Student: A helical histidine sits beside a patch of nonpolar side chains on our target, a DUF6968 domain-containing protein from Leptospira.

The target is: MKQQYKLGTVIAERELSLKVGRKKQTVLIRIGKPKISNDPKMDWYCPFQISKIGLDTIKAAHGIDSIQALLLAMKMIEAILVHFQKSNPGKLTWLNQEYLGFPLPETLETNLRKERVWRKTFKKKSVSAKRTDKK

The starting nanobody is: QVQLQESGGGLVQAGGSLRLSCAASGSISDNYLLGWYRQAPGKEREFVAAILLNDITFYADSVKGRFTISRDNAKNTVYLQMNSLKPEDTAVYYCAVINLLLNDEAYWGQGTQVTVSS

In silico complex, binder last:
């Protein structure tokens, strides 16, 4: 049985364009105000909804406070949209761009590439970097 | 800390099926993105499938319609059902989990070989 979340007060929205054949549809992303759960654990949750791409039910991210719950909701939205774009290249855009303007995380594939780059960059920069307090 | 163990790989003829399993030894929350990657000899590791919130699934174009990812929370296990296998599916398959809060914290299994003969 799936969790039932209510969107509640919408605090943020974004419209994306989805090309379906020769037609365009609006994909509406809505984020609701984070709330304390009534669960004994008292976690915060941030509800969100993405229309039209088979995910019309309201989902929620859970975090230790309202900021973390909101951050996770946006990262989940990004993960969903980027994976959709990989299967539907050129079809989902914001302001005629495939850049959708949500914060990380990216896919597992993207995180693997970031880990390799981070390791090389961190190793080189940590050897040559000086403390900034001297300047 | 999550430890991952893949199983279910092997040799199969083209057109055949395999089911991969990935058992986790630690607790996996709903905030984790769970996935399968593969690496063929001489190629980069590539994305195969992922699942989020138990019911949001993603697939690479090359496997869409043939592979199905699923999760069994009671067994703390992620599955990859692979149908209509092709020789180009030959690879080492890796299970991975990623904590969405920390972009560079991915836990990887050791991999399981899948070989598809023509």
């Amino acid at each position: 049985m799936k969790q039932q979340y209510k969107l509640g007060t919408v605090i943020a929205e974004r419209e994306l364009s989805l090309k379906v054949g020769r037609k365009k549809q609006t994909v509406l992303i809505r984020i609701g105000k984070p709330k304390i759960s009534n669960d004994p654990k008292m976690d915060w949750y941030c509800p969100f909804q993405i229309s039209k791409i088979g995910l019309d039910t309201i989902k929620a991210a859970h975090g230790i406070d309202s900021i973390q719950a909101l951050l996770l909701a946006m990262k989940m939205i990004e993960a969903i949209l980027v994976h959709f774009q990989k299967s539907n290249p050129g079809k989902l855009t914001w302001l005629n761009q495939e850049y959708l303007g949500f914060p990380l995380p990216e896919t597992l594939e993207t995180n693997l590439r970031k880990e390799r780059v981070w390791r090389k960059t961190f190793k080189k920069k940590s050897v040559s970097a000086k403390r900034t307090d001297k300047k | 800390q999550v430890q991952l163990q893949e199983s279910g790989g092997g040799l199969v003829q083209a057109g055949g099926s395999l089911r991969l399993s990935c058992a986790a030894s630690g607790s996996i929350s709903d905030n984790y993105l769970l996935g399968w990657y593969r690496q063929a000899p001489g190629k980069e590791r590539e994305f195969v499938a992922a699942i989020l919130l138990n019911d949001i699934t993603f697939y690479a174009d090359s496997v869409k319609g043939r592979f199905t990812i699923s999760r069994d929370n009671a067994k703390n296990t992620v599955y990859l059902q692979m149908n209509s296998l092709k020789p180009e599916d030959t690879a080492v398959y890796y299970c991975a989990v990623i904590n969405l809060l920390l972009n560079d914290e991915a836990y990887w299994g050791q991999g399981t070989q899948v070989t598809v003969s023509s």

Numbering runs sequentially along each chain, without an antibody scheme. How do they meet?

Tutor: All structures and binding outcomes here are computed predictions, not measurements. That histidine, target H83, lies against binder F47 and F58. CDR2 covers target M76 and I80, while CDR3 reaches target L72 and P105. Each mutant is compared with the template, the best design so far.

Student: Suppose L33→V + L101→F + N103→Q enters the binder. What happens?

Tutor: Predicted binding weakens greatly. In the template, L33 grazes target H83, L101 meets target Q68 and L72, and N103 meets target P105. The mutant has no reliable placement, so contacts cannot explain the loss.

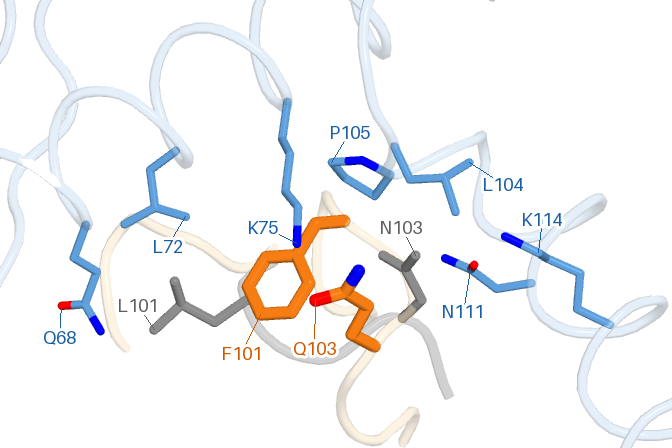
L101→F and N103→Q are overlaid near target Q68, L72 and P105, with old side chains gray, new ones orange and target residues blue. Throughout, dashed lines are the polar contacts of just the one model drawn; the discussion ignores those that don't recur across predictions.

Student: How does L33→R + L100→F affect recognition?

Tutor: Modelled recognition suffers badly, leaving the pose uncertain. Binder L100 originally rests against target M76 and P105, its backbone hydrogen-bonding to target K75. Extra bulk there, or charge beside target H83, may interfere.

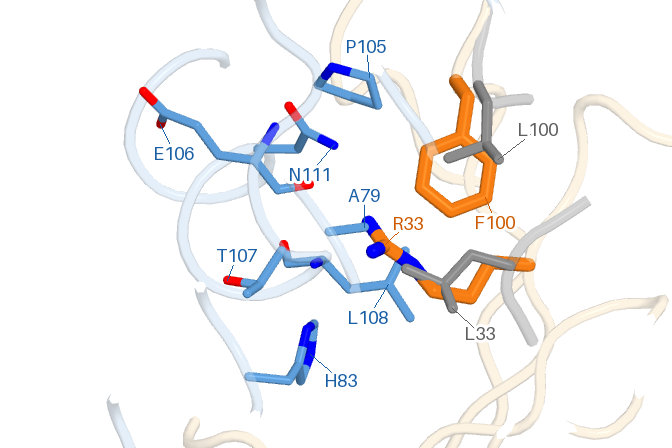
L33→R and L100→F are overlaid near target H83 and P105.

Student: Is N31→P + L52→I a gain or a loss?

Tutor: A predicted gain, and it becomes the template. Binder 31 trades packing against target L72 for light contact with L72 and M76. Binder 52 keeps target I80 and exchanges M76 for A79 and H83. Binder A50, F58 and K64 gain contacts with target H83, F84 and S87, respectively. Isoleucine's branching may suit this helix, or proline may steady CDR1.

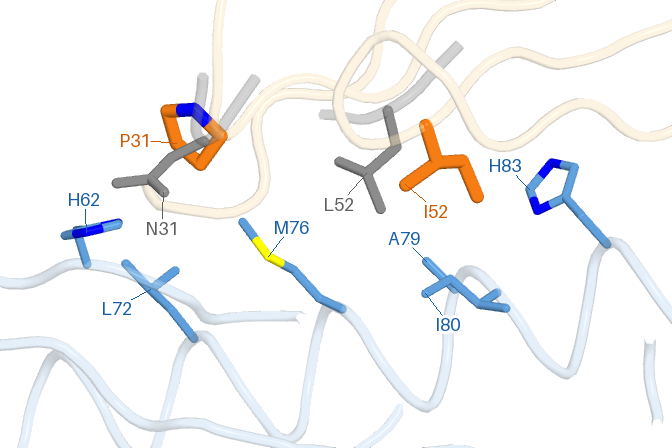
N31→P and L52→I appear with target L72, A79, I80 and H83.

Student: Would skipping L33→I + I52→Y + I56→V mean missing a better binder?

Tutor: No, expected binding falls sharply, with no dependable pose. Tyrosine may crowd binder I52's place against target A79, I80 and H83, while valine shortens binder I56's reach toward target L55, K59 and I80.

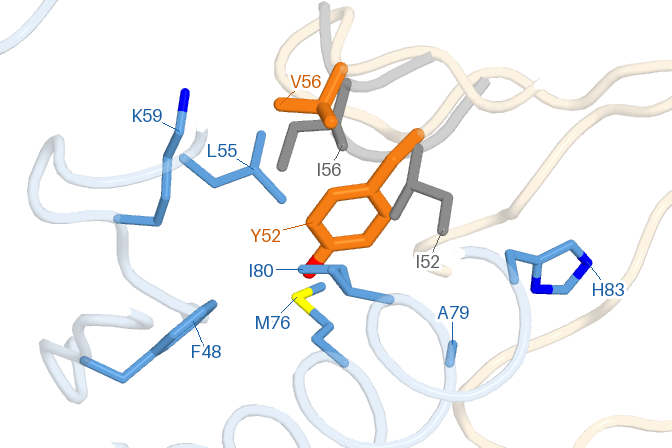
I52→Y and I56→V are overlaid near target L55, I80 and H83.

Student: What happens with Y32→F + L102→P + A106→G?

Tutor: Predicted binding improves greatly, and all three changes join the template. Binder Y32 has no steady contact, whereas F32 meets target M76 and A79, plausibly because shedding the hydroxyl suits that nonpolar surface. Binder 102 still lacks steady contact, and G106 newly brushes target T107. The pose shifts: binder E44 gains a hydrogen bond to target R116's backbone and a salt bridge to R119, though binder L100 loses its hydrogen bond. No change can be credited alone.

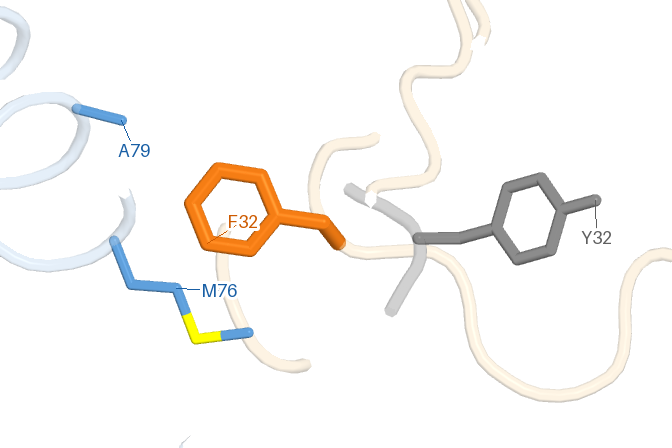
Y32→F appears with target M76 and A79.

Student: What does L33→F + L101→F do to recognition?

Tutor: Computed recognition suffers greatly. Binder 33 keeps target H83, but binder 101 trades target H62 and L72 for Q68. The larger rings may drive the accompanying shift, which separates binder E44 from target R116.

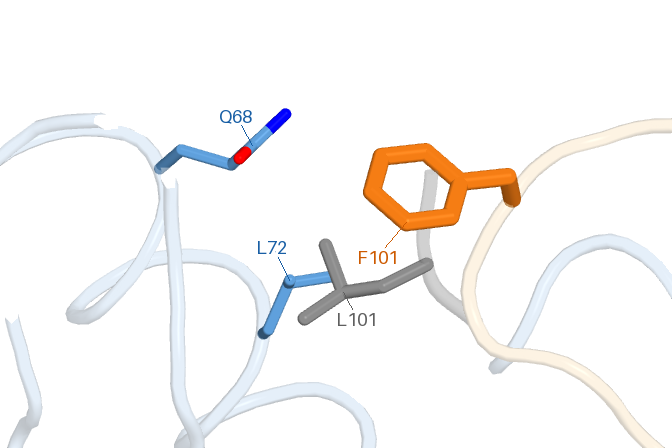
L101→F appears with target Q68 and L72.

Student: Is F58→N + Y59→T a gain or a loss?

Tutor: A large predicted loss, without a settled pose. Binder F58 spans target I80, H83, F84 and S87, which small, polar asparagine probably cannot do. Binder Y59 bonds to target S87 through its backbone, so its side chain's role is less clear.

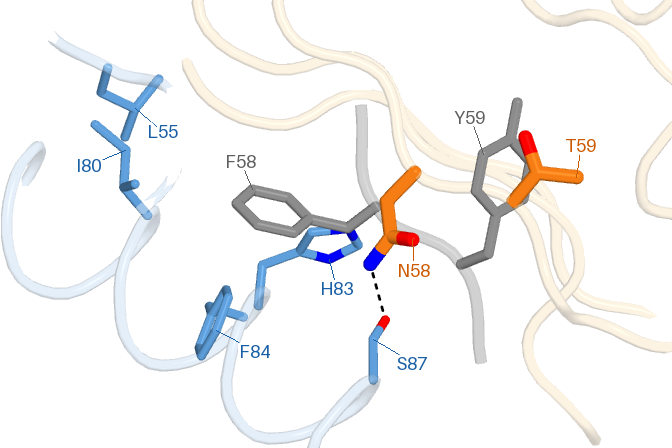
F58→N and Y59→T appear with target I80, H83, F84 and S87.

Student: Would omitting I56→S + Y59→V overlook an improvement?

Tutor: No, modelled binding declines steeply, and placement is uncertain. Serine probably cannot replace binder I56's nonpolar packing against target L55, K59 and I80, although the valine may also matter.

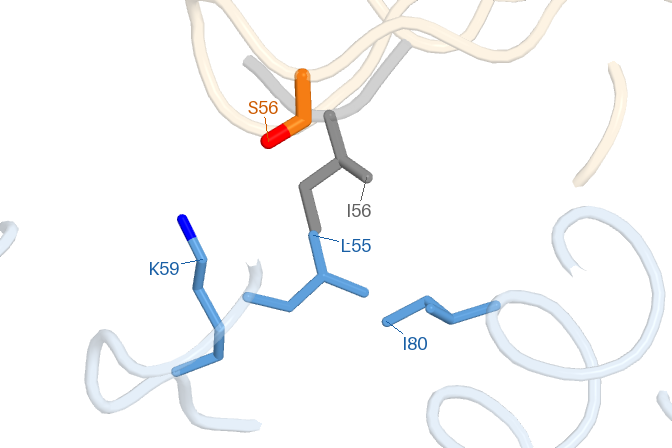
I56→S is overlaid near target L55, K59 and I80.

Student: Suppose the binder carries L33→V + I98→T + G106→F. What follows?

Tutor: Binding is predicted to weaken. Binder 33 retains target H83, and binder 106 moves from target T107 to R113, but the more polar T98 loses I98's contact with target L108. The shifted pose adds a salt bridge from binder D104 to target K75, yet detaches binder E44 from target R116.

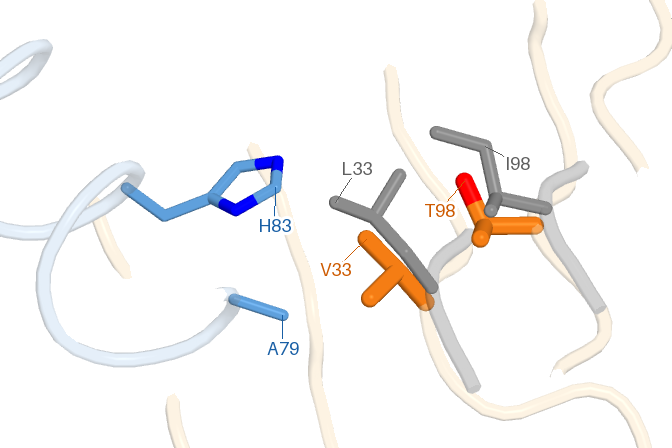
L33→V and I98→T appear with target A79 and H83.

Student: How does recognition respond to F32→Y + I52→L?

Tutor: It is expected to suffer severely, with no trustworthy pose. These reversions replace the binder side chains meeting target M76 and A79, and I80 and H83. At least one apparently matters, but this pairing cannot say which.

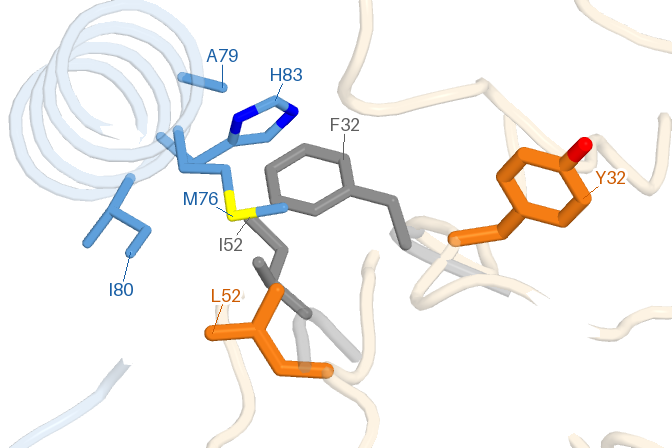
F32→Y and I52→L are overlaid near target M76, A79, I80 and H83.

Student: Does L33→I + E105→T + G106→L count as a gain or a loss?

Tutor: A large computed loss. Binder 33 moves from target H83 to A79, binder 105 stops brushing target T107, and binder L106 reaches target L108 and N111. The pose shifts and binder F32 loses both partners, perhaps outweighing the new packing.

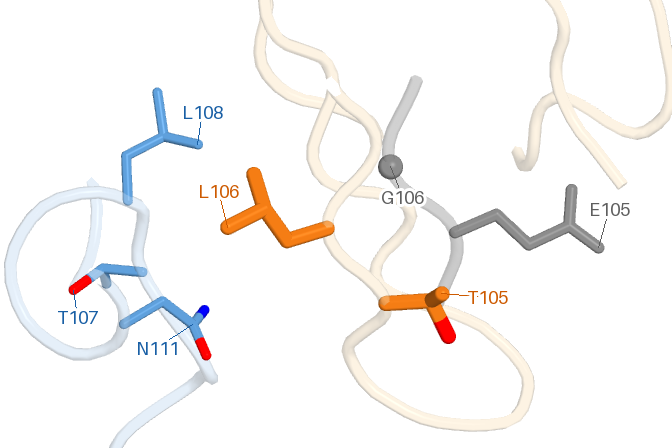
E105→T and G106→L appear with target T107, L108 and N111.

Student: Would passing over D55→E + Y59→K + D104→I cost us a better binder?

Tutor: No, predicted binding drops heavily, and no clear pose emerges. Longer glutamate may misalign binder D55's salt bridge to target K59. Isoleucine removes a like charge near target E106, but cannot reproduce binder D104's hydrogen bonds to that residue's backbone and target T107.

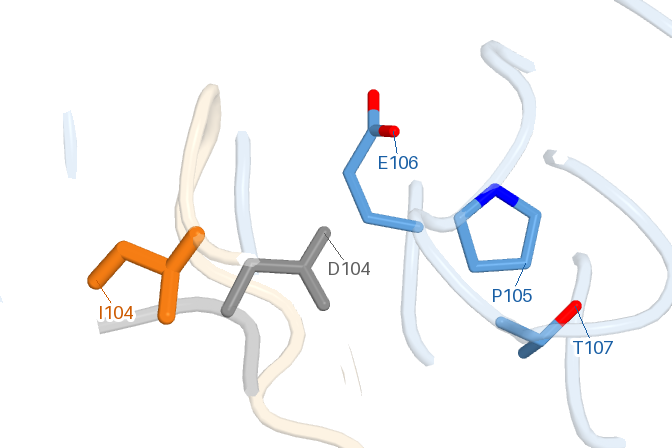
D104→I appears with target P105, E106 and T107.

Student: What if F32→H + E105→L is introduced?

Tutor: Modelled binding weakens greatly. Binder H32 keeps target M76 but loses A79, and binder 105 leaves target T107. The pose moves, breaking binder E44's links to both target arginines. Histidine may be too polar here.

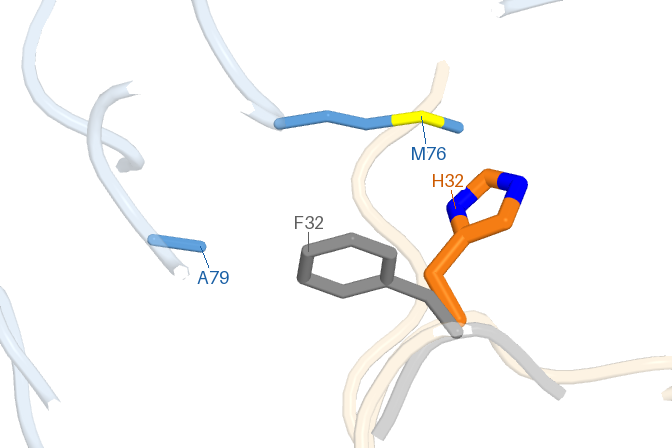
F32→H appears with target M76 and A79.

Student: How well does the L100→F + G106→M mutant recognise the target?

Tutor: Far worse, by prediction. Binder F100 adds target L72 and K75 to M76 and P105, and binder 106 swaps target T107 for E106. However, binder E44 loses its polar links and I98 loses target L108, suggesting that local gains cost contacts elsewhere.

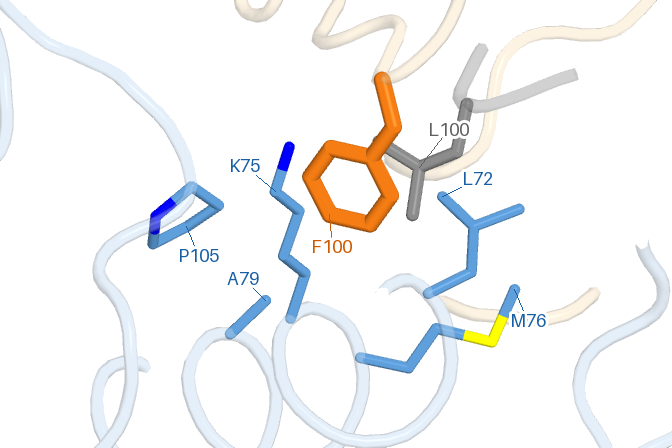
L100→F appears with target L72, K75, M76 and P105.

Student: Is A50→S + I56→K + I98→L a gain or a loss?

Tutor: A large predicted loss, with placement unresolved. In the template, A50 grazes target H83 and I98 meets target L108. Lysine at binder 56 would put positive charge beside target K59, a plausible but unisolated cause.

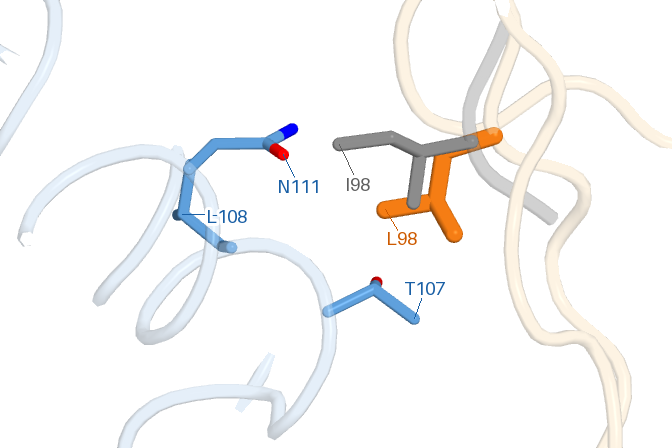
I98→L is overlaid near target T107, L108 and N111.

Student: Which design comes out best?

Tutor: The template carrying N31→P + Y32→F + L52→I + L102→P + A106→G. It is predicted to bind far better than the start, with moderate confidence in its interface.

Its sequence is: QVQLQESGGGLVQAGGSLRLSCAASGSISDPFLLGWYRQAPGKEREFVAAIILNDITFYADSVKGRFTISRDNAKNTVYLQMNSLKPEDTAVYYCAVINLLPNDEGYWGQGTQVTVSS

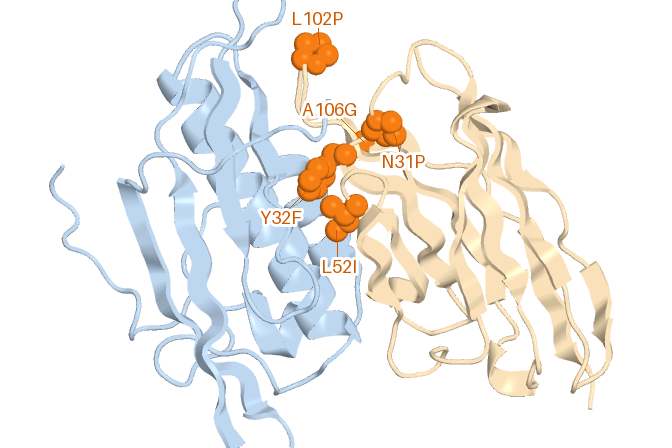
The whole complex shows the target in pale blue, the binder in pale orange and side chains differing from the start as orange spheres.

Student: What does this target want from a binder?

Tutor: The predictions favor nonpolar coverage of the target helix from M76 to F84: aromatic rings at binder 32, 47 and 58, and branched aliphatic side chains at 33, 52 and 56. Binder I98, L100 and L101 extend that packing to target L108, P105 and L72.

Around it, they favor acidic side chains: binder D55 against target K59, binder E44 against target R116 and R119, and binder D104 hydrogen-bonding to target E106 and T107.

They disfavor mutants with polar replacements at binder 32, 56 or 58, rings at 52, 100 or 101, substitutes for L33, or bulk at 106. Because every mutant combines changes, these individual preferences remain inferences.